# Designing a nanobody against a YdhG-like protein

The target is the YdhG-like domain-containing protein from Acetobacterium bakii.

Target sequence: MDKKAIKFESIDEYINQFPNEIQEKLTQLRETIQSAAPQAQEKISYQMPTFYFHGNLVHFAAYKNHIGFYPTPAGIEKFHKQLTAYKHAKGSIQFPMDEPLPLDLIAEMVRARIVENERKASYKKNKE

Starting nanobody, numbered sequentially along the chain like the target: QVQLVETGGGLVQPGGSLKLSCAASGSFDILPSMGWYRQAPGKQRELVATMYISYRTYSEDSVKGRFTISRDNAKNTVYLQMNSLKPEDTAVYYCNAESLFDDGKEYWGQGTQVTVSS

Modelled complex:
């Protein structure tokens, strides 16, 4: 169900609101996700950059001192050993703003999300 | 599964104030939106205010300047500070949240009654 008052209509609009240093980091993240998920659609959900491929794939947002990355609880659980250096919860990871993004790990997480979304979509079709 | 529990309703005189609270519990990690709806007798449920995890907000025109939504993301709790209450604010207030990983599934609380009367 759509909430009223969506401010951003694109990831470009979202990124443009930030200072240049943050824009560069968000662009790195966006491009890494695009490269890992070339068939995913970009959109805005819950006022956050979102990638969609057979359902919501990942989300991200910039905060004062970190970038929040939201690869779903299953995505977090699968990679929990590689995430020990970061604050994370069941469905969220915090990447410190003053450190380089772990772009290879992010790409691995996105590719795992693609496989899972494809598997769920294939399972639903076989049950029809 | 997400459970929402509202508190803070009650009877108040016109011009008075109340603060509603809604705590989310259960099996979840991220609720990208939490907010408040209300339903007066004989009327449809209407959106009052919503707050996103980014802390951006929306409020209906009829409550702007009087109601303030706030959120504690660490506690998964949303609040509605209601000031300058009017008789037309009388309604059952429902907490609403959407879950990111259940295809945007909405969850609703049981509601809390707010009555503004002399």

Every structure and outcome here comes from computational prediction, not from an assay.

## The binder's CDR3 and CDR1 loops

With glutamate 98 mutated to tryptophan in CDR3, contact with the target was predicted to weaken. Neither the starting design nor this variant could be placed reliably on the target, so no contact explained the drop.

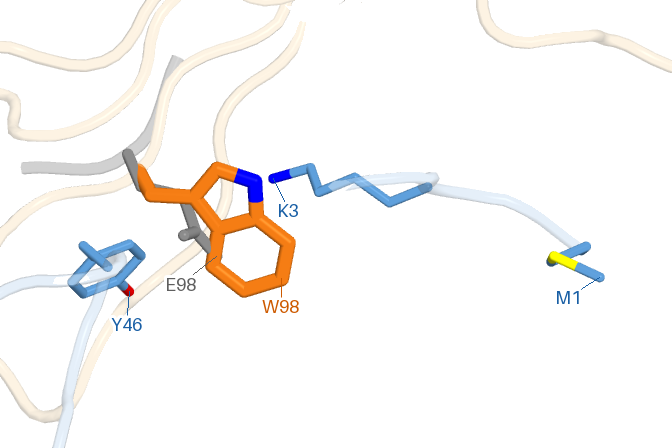
Glutamate 98 to tryptophan near target Met1, Lys3 and Tyr46, with the old side chain gray, the new one orange and target residues blue. Dashes in these pictures mark polar contacts in a single prediction; only those that persist from model to model count as bonds in the text.

For predicted binding, leucine 100 to glutamate, also in CDR3, made the nanobody inferior to the starting design. A greasy side chain had become a charged one, but the binder's placement remained too uncertain to say what it faced.

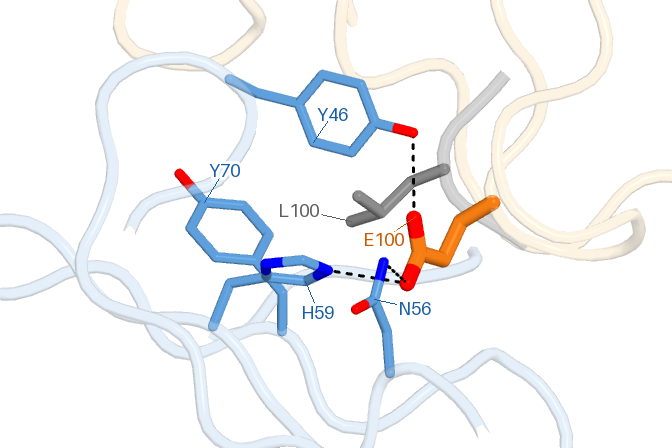
Leucine 100 to glutamate, with target Tyr46, Asn56, His59 and Tyr70.

The variant with glycine 104 changed to leucine was modelled as gripping the target less tightly. Replacing glycine restricts a loop, which may not have suited CDR3, though there was no trustworthy complex to check that against.

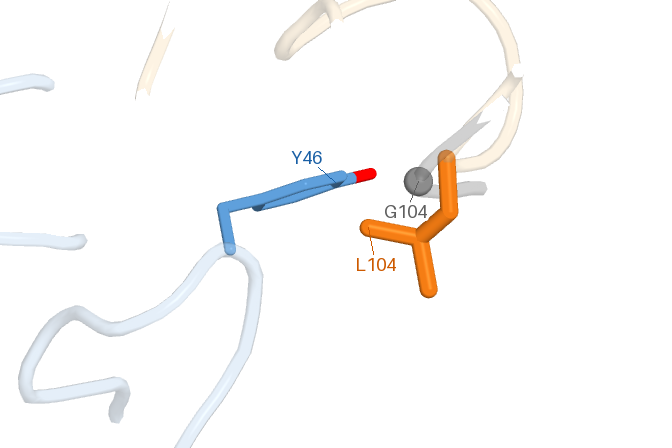
Glycine 104 to leucine near target Tyr46, with the old binder laid onto the new pose.

A binder bearing aspartate 29 to tyrosine, in CDR1, was expected to stick about as well as the starting design. Its position on the target stayed unresolved, and the original sequence was kept.

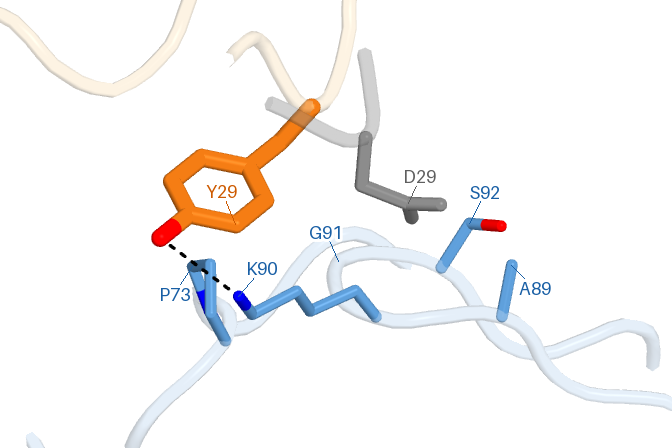
Aspartate 29 to tyrosine, with target Pro73, Ala89, Lys90, Gly91 and Ser92.

## CDR2 and the end of CDR1

Arginine 56 to glutamine, in CDR2, outperformed the starting design in the prediction. For the first time the nanobody settled into a credible position, with Gln56 resting against target Phe8. The target's N-terminal stretch is rich in lysine, so removing a positive charge may have eased the approach. This became the best design so far.

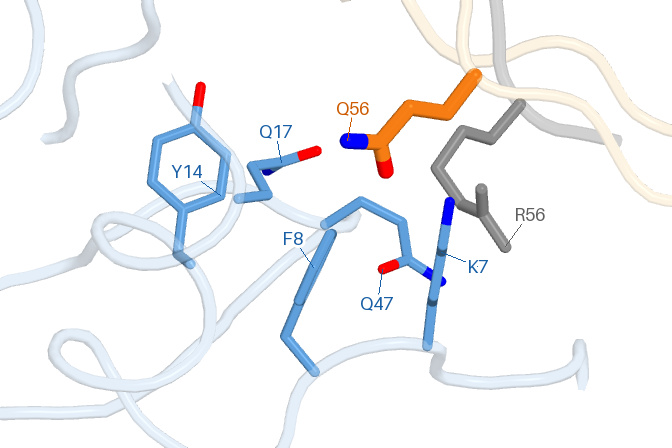
Arginine 56 to glutamine, with target Lys7, Phe8, Tyr14, Gln17 and Gln47.

Proline 32 to glycine, in CDR1, was a predicted improvement and was carried forward. Pro32 had leaned on target Tyr46, which glycine only grazed, so the benefit probably came from a freer backbone letting the interface shift. Binder Gln56 picked up target Gln47, binder Glu98 formed a salt bridge with target Lys3, and the binder's Leu100 backbone hydrogen-bonded to target Asn56. In exchange, CDR2 contacts with target Tyr63 were lost, as was binder Phe101's contact with target Pro73.

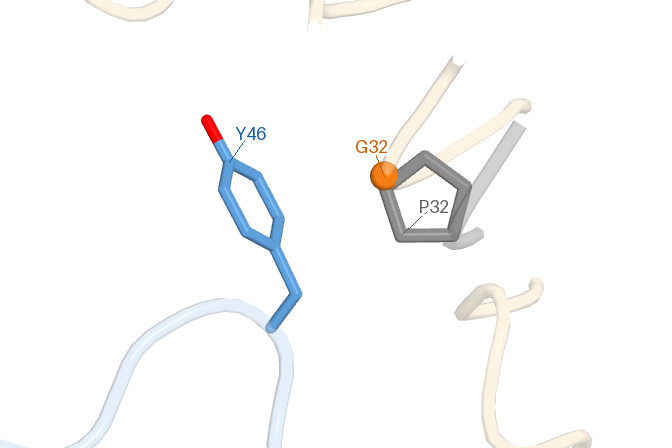
Proline 32 to glycine, with target Tyr46.

When tyrosine 58 in CDR2 became leucine, the modelled interaction strengthened. Tyr58 had lain against target Ala5, whereas leucine met target Met1 and Lys3, and binder Glu106 gained a salt bridge to that lysine. The smaller side chain may have accommodated the target's N-terminus better. Leu58 stayed in the design.

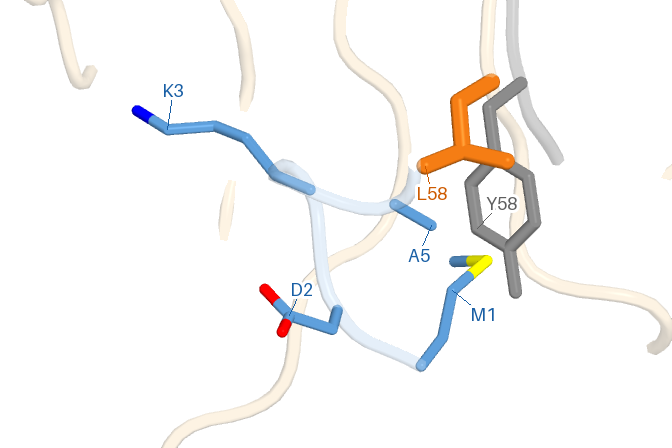
Tyrosine 58 to leucine, with target Met1, Asp2, Lys3 and Ala5.

## Around target Tyr46 and His59

Tyrosine 52 to threonine in CDR2, together with leucine 100 to tyrosine in CDR3, left predicted binding far inferior to the best design so far. The complex no longer had a dependable arrangement. Binder Tyr52 had covered target Tyr46 and Gln47 and hydrogen-bonded to the target's Lys3 backbone. Binder Leu100 had nestled against target Tyr46, His59 and Tyr70, with backbone hydrogen bonds to target Asn56 and His59. Shrinking one residue or enlarging the other could have spoiled the fit, and the pair could not be separated.

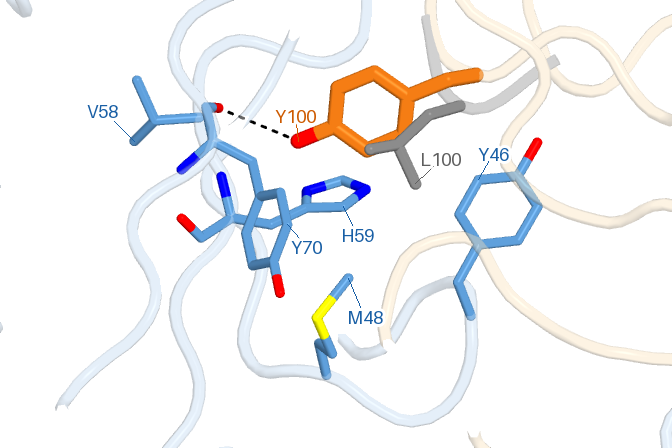
Leucine 100 to tyrosine, with target Tyr46, Met48, Val58, His59 and Tyr70.

The form with serine 99 mutated to aspartate, in CDR3, was predicted to hold the target more tightly and became the best design so far. Both residues made the same backbone hydrogen bond to target Tyr46, so the contacts did not account for the gain. An effect on loop shape or charge was possible.

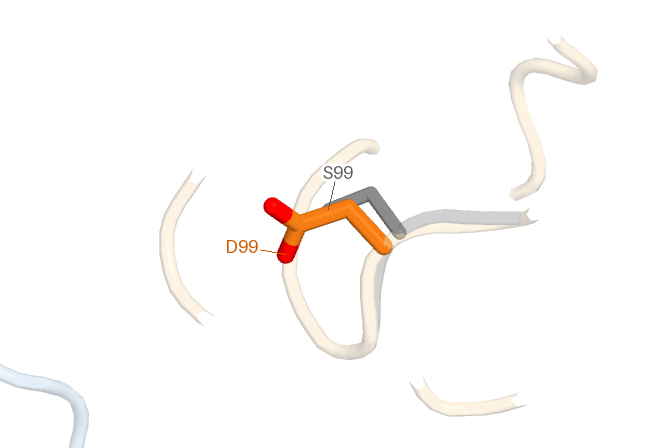
Serine 99 to aspartate, with no target residue close enough to be drawn.

With phenylalanine 101 changed to asparagine, also in CDR3, the binder was expected to stick far worse than the best design so far. The ring had spread across target Asn56, His59, Tyr70, Pro71 and Thr72, while asparagine merely brushed target Tyr46 and Asn56. Binder Leu100 also lost its backbone hydrogen bond to target His59. New hydrogen bonds from CDR2 to target Tyr63 and Lys7 apparently could not replace a broad hydrophobic surface.

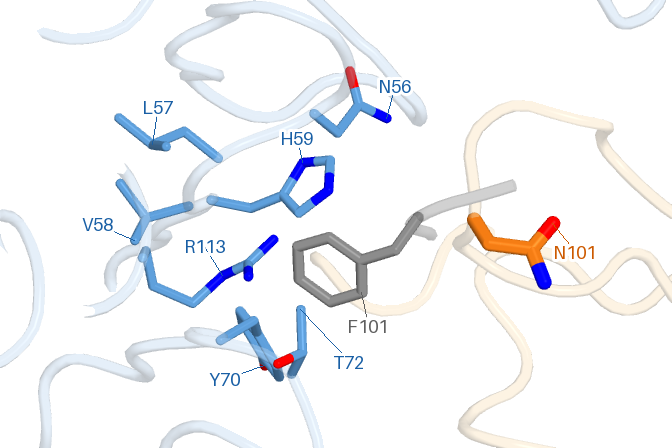
Phenylalanine 101 to asparagine, with target residues including Asn56, His59, Tyr70 and Thr72.

## CDR2 and its neighbouring loops

A variant combining isoleucine 53 to leucine with tyrosine 55 to glycine, both in CDR2, underperformed the best design so far in the model. Ile53 had touched target Met48 and Tyr70, but leucine kept only Tyr70. Position 55 had no consistent target contact before or after. The lost methionine contact was a plausible cause, though glycine could also have loosened the loop.

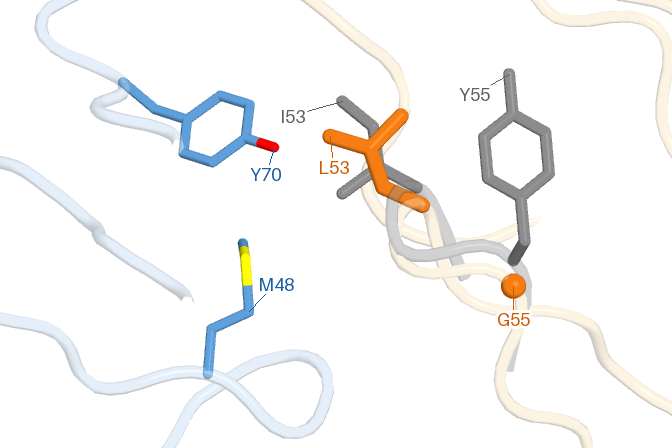
Isoleucine 53 to leucine and tyrosine 55 to glycine, with target Met48 and Tyr70.

Serine 33 to aspartate in CDR1, paired with leucine 58 back to tyrosine in CDR2, was a large predicted setback. The binder could no longer be positioned with any certainty. Ser33 had only skimmed target Lys3 and Tyr46, while Leu58 had sat against target Met1 and Lys3. The reversal undid an earlier gain, but earlier designs had docked with Tyr58, so the new charge at 33 may have contributed too.

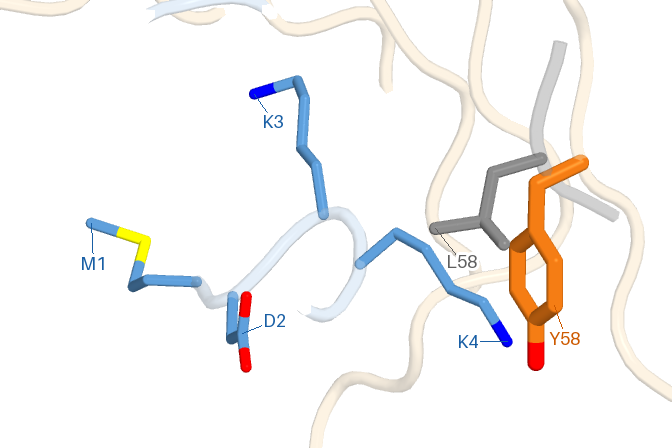
Leucine 58 to tyrosine, with target Met1, Asp2, Lys3 and Lys4.

Once threonine 50 in CDR2 was mutated to isoleucine, computed binding remained about unchanged. Either side chain lay against target Lys3, and binder Glu98 added a contact with that lysine. Extra hydrophobicity seemed to offer little here, and Thr50 was retained.

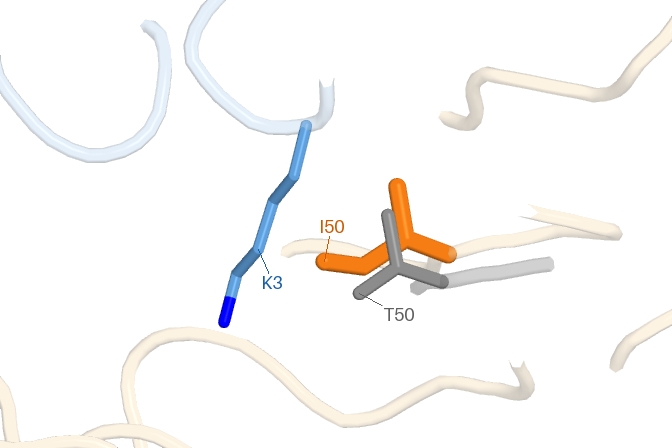
Threonine 50 to isoleucine, with target Lys3.

Serine 54 to threonine in CDR2, along with aspartate 103 to glutamate in CDR3, made the binder superior to the best design so far in predicted binding. Ser54 had touched target Tyr63, whereas threonine, with its extra methyl group, met target Met48. Asp103 had hardly reached target Tyr52 and Asn56, while the longer glutamate formed a salt bridge with target Lys43.

CDR1 rearranged as well. Binder Asp29 left target Pro73 and hydrogen-bonded to the backbone of target Lys90 and Gly91, while binder Phe28 and Ile30 lost contacts with that loop. Neither mutation could be credited alone, and both were carried forward.

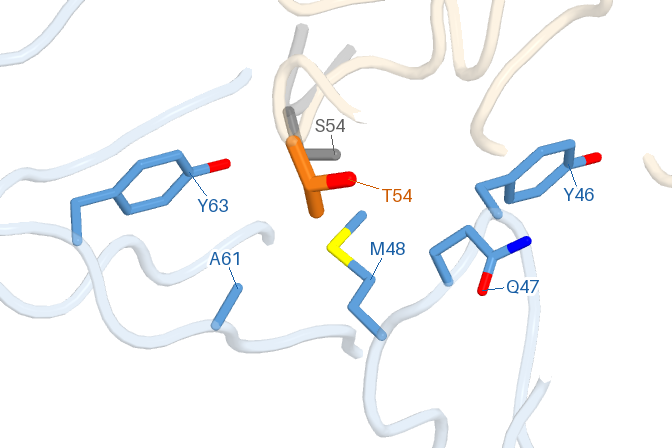
Serine 54 to threonine, with target Tyr46, Gln47, Met48, Ala61 and Tyr63.

## The target's aromatic patch and Lys90 loop

The variant carrying tyrosine 52 to phenylalanine in CDR2 and leucine 100 to phenylalanine in CDR3 had a far weaker predicted grip. Phe52 still covered target Tyr46 and Gln47, and Phe100 kept leucine's neighbours, target Tyr46, Met48, His59 and Tyr70. However, the backbone hydrogen bond from position 100 to target His59 disappeared. Binder Asp29 also exchanged its hydrogen bonds to the target's Lys90 and Gly91 backbone for a salt bridge with Lys90. The larger ring may have displaced the binder, although the missing hydroxyl at 52 could not be ruled out.

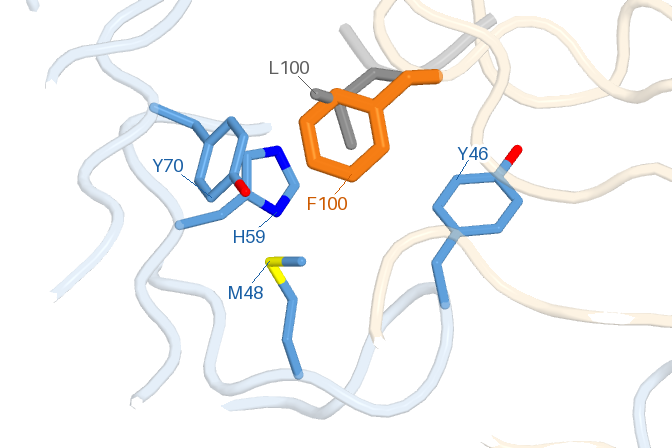
Leucine 100 to phenylalanine, with target Tyr46, Met48, His59 and Tyr70.

Bearing leucine 100 to aspartate alone, the nanobody was predicted to stick far worse than the best design so far. Aspartate hydrogen-bonded to target Asn56 and His59, but gave up the packing against target Met48 and Tyr70 and the backbone bond to His59. Binder Asp29 again lost hold of target Lys90 and Gly91. Burying a carboxylate among largely nonpolar side chains is costly, which may also explain the earlier result with glutamate.

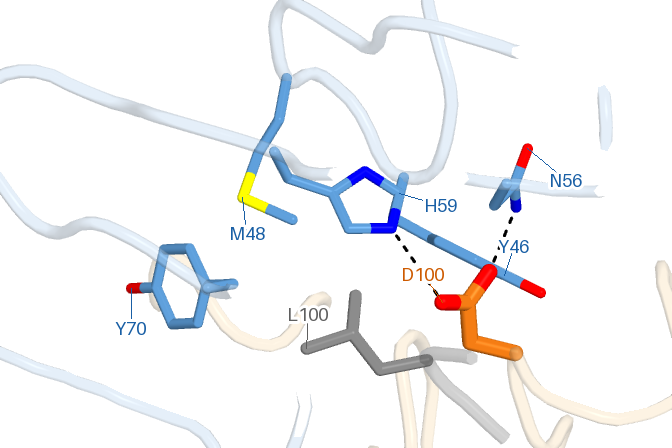
Leucine 100 to aspartate, with target Tyr46, Met48, Asn56, His59 and Tyr70.

Aspartate 29 to tyrosine in CDR1, tried again on this background, underperformed the best design so far in the prediction. Asp29 had hydrogen-bonded to the backbone of target Lys90, Gly91 and Ser92, and to the serine's side chain. Tyrosine instead lay on target Pro73 and hydrogen-bonded to target Lys120, while binder Phe101 lost its contact with Pro73. A compact carboxylate seemed the better match for the loop. The same mutation had probably been neutral earlier because there was no settled interface to disturb.

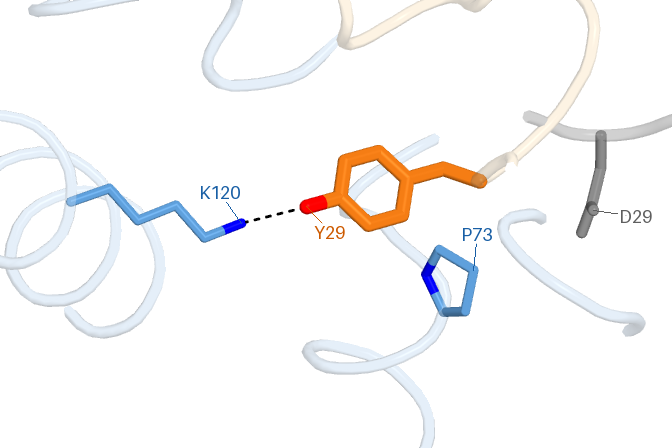
Aspartate 29 to tyrosine, with target Pro73 and Lys120 and the old binder laid onto the new pose.

Threonine 54 to tyrosine in CDR2, combined with phenylalanine 101 to glutamine in CDR3, amounted to a large setback in the model. Tyr54 kept threonine's contact with target Met48, added target Gln47, Ala61 and Tyr63, and made hydrogen bonds to Gln47 and Tyr63. Meanwhile, Phe101's packing against target His59, Tyr70, Thr72, Pro73 and Gly91 shrank to Thr72 alone with glutamine, and binder Asp29 lost target Lys90 and Gly91. The earlier asparagine result made the missing ring a likely cause, but Tyr54 was never tested alone.

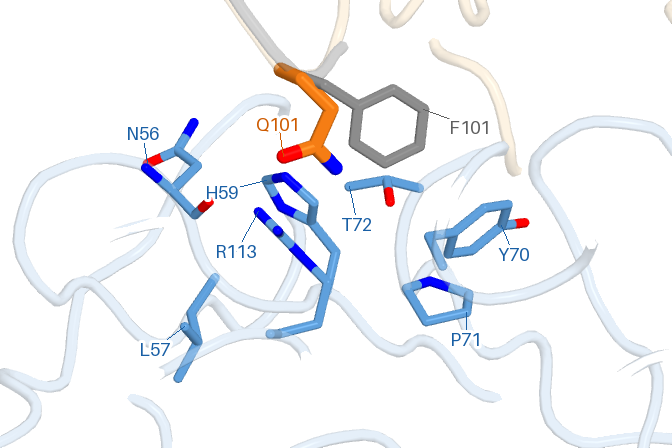
Phenylalanine 101 to glutamine, with target residues including His59, Tyr70, Pro71 and Thr72.

## The whole interface

The best design overall carried Gly32, Thr54, Gln56, Leu58, Asp99 and Glu103. Its predicted binding was far better than that of the starting nanobody, and its interface was modelled with confidence.

Final sequence: QVQLVETGGGLVQPGGSLKLSCAASGSFDILGSMGWYRQAPGKQRELVATMYITYQTLSEDSVKGRFTISRDNAKNTVYLQMNSLKPEDTAVYYCNAEDLFDEGKEYWGQGTQVTVSS

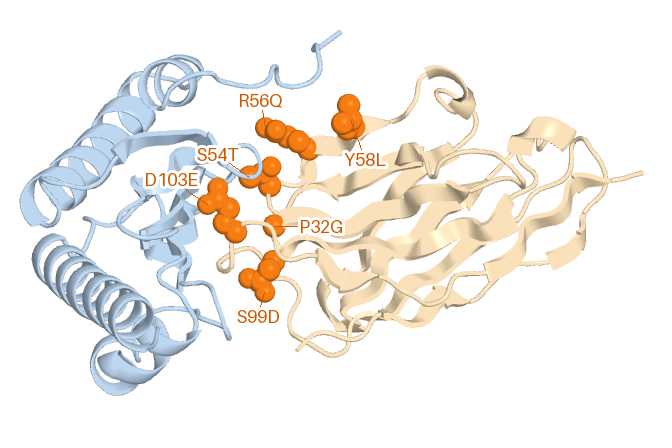
The final complex, with the target pale blue, the binder pale orange and side chains that differ from the start as orange spheres.

The predictions favored a hydrophobic centre on target Tyr46, Met48, His59 and Tyr70. Binder position 100 did best as leucine, with its backbone hydrogen-bonded to His59, and position 101 as phenylalanine, reaching across to target Thr72 and Pro73. Binder Tyr52, Ile53 and Thr54 completed the packing on target Tyr46, Gln47, Met48 and Tyr70, though they were only ever changed in pairs of mutations.

Around that centre, the predictions favored a short acidic residue at binder position 29 for the target's Lys90 to Ser92 loop, and neutral glutamine at 56 beside target Gln47. The best design also paired binder Glu103 with target Lys43. Glycine at 32, leucine at 58 and aspartate at 99 each helped in the models, although none made a notable side-chain contact in the final complex.

The predictions argued against acidic residues at binder position 100, polar amides at 101, and tyrosine at 29 once the target loop was engaged. Aromatic rings at 100 also looked unpromising, though they always came with a change at 52. New polar contacts did not rescue any variant that gave up the central hydrophobic packing.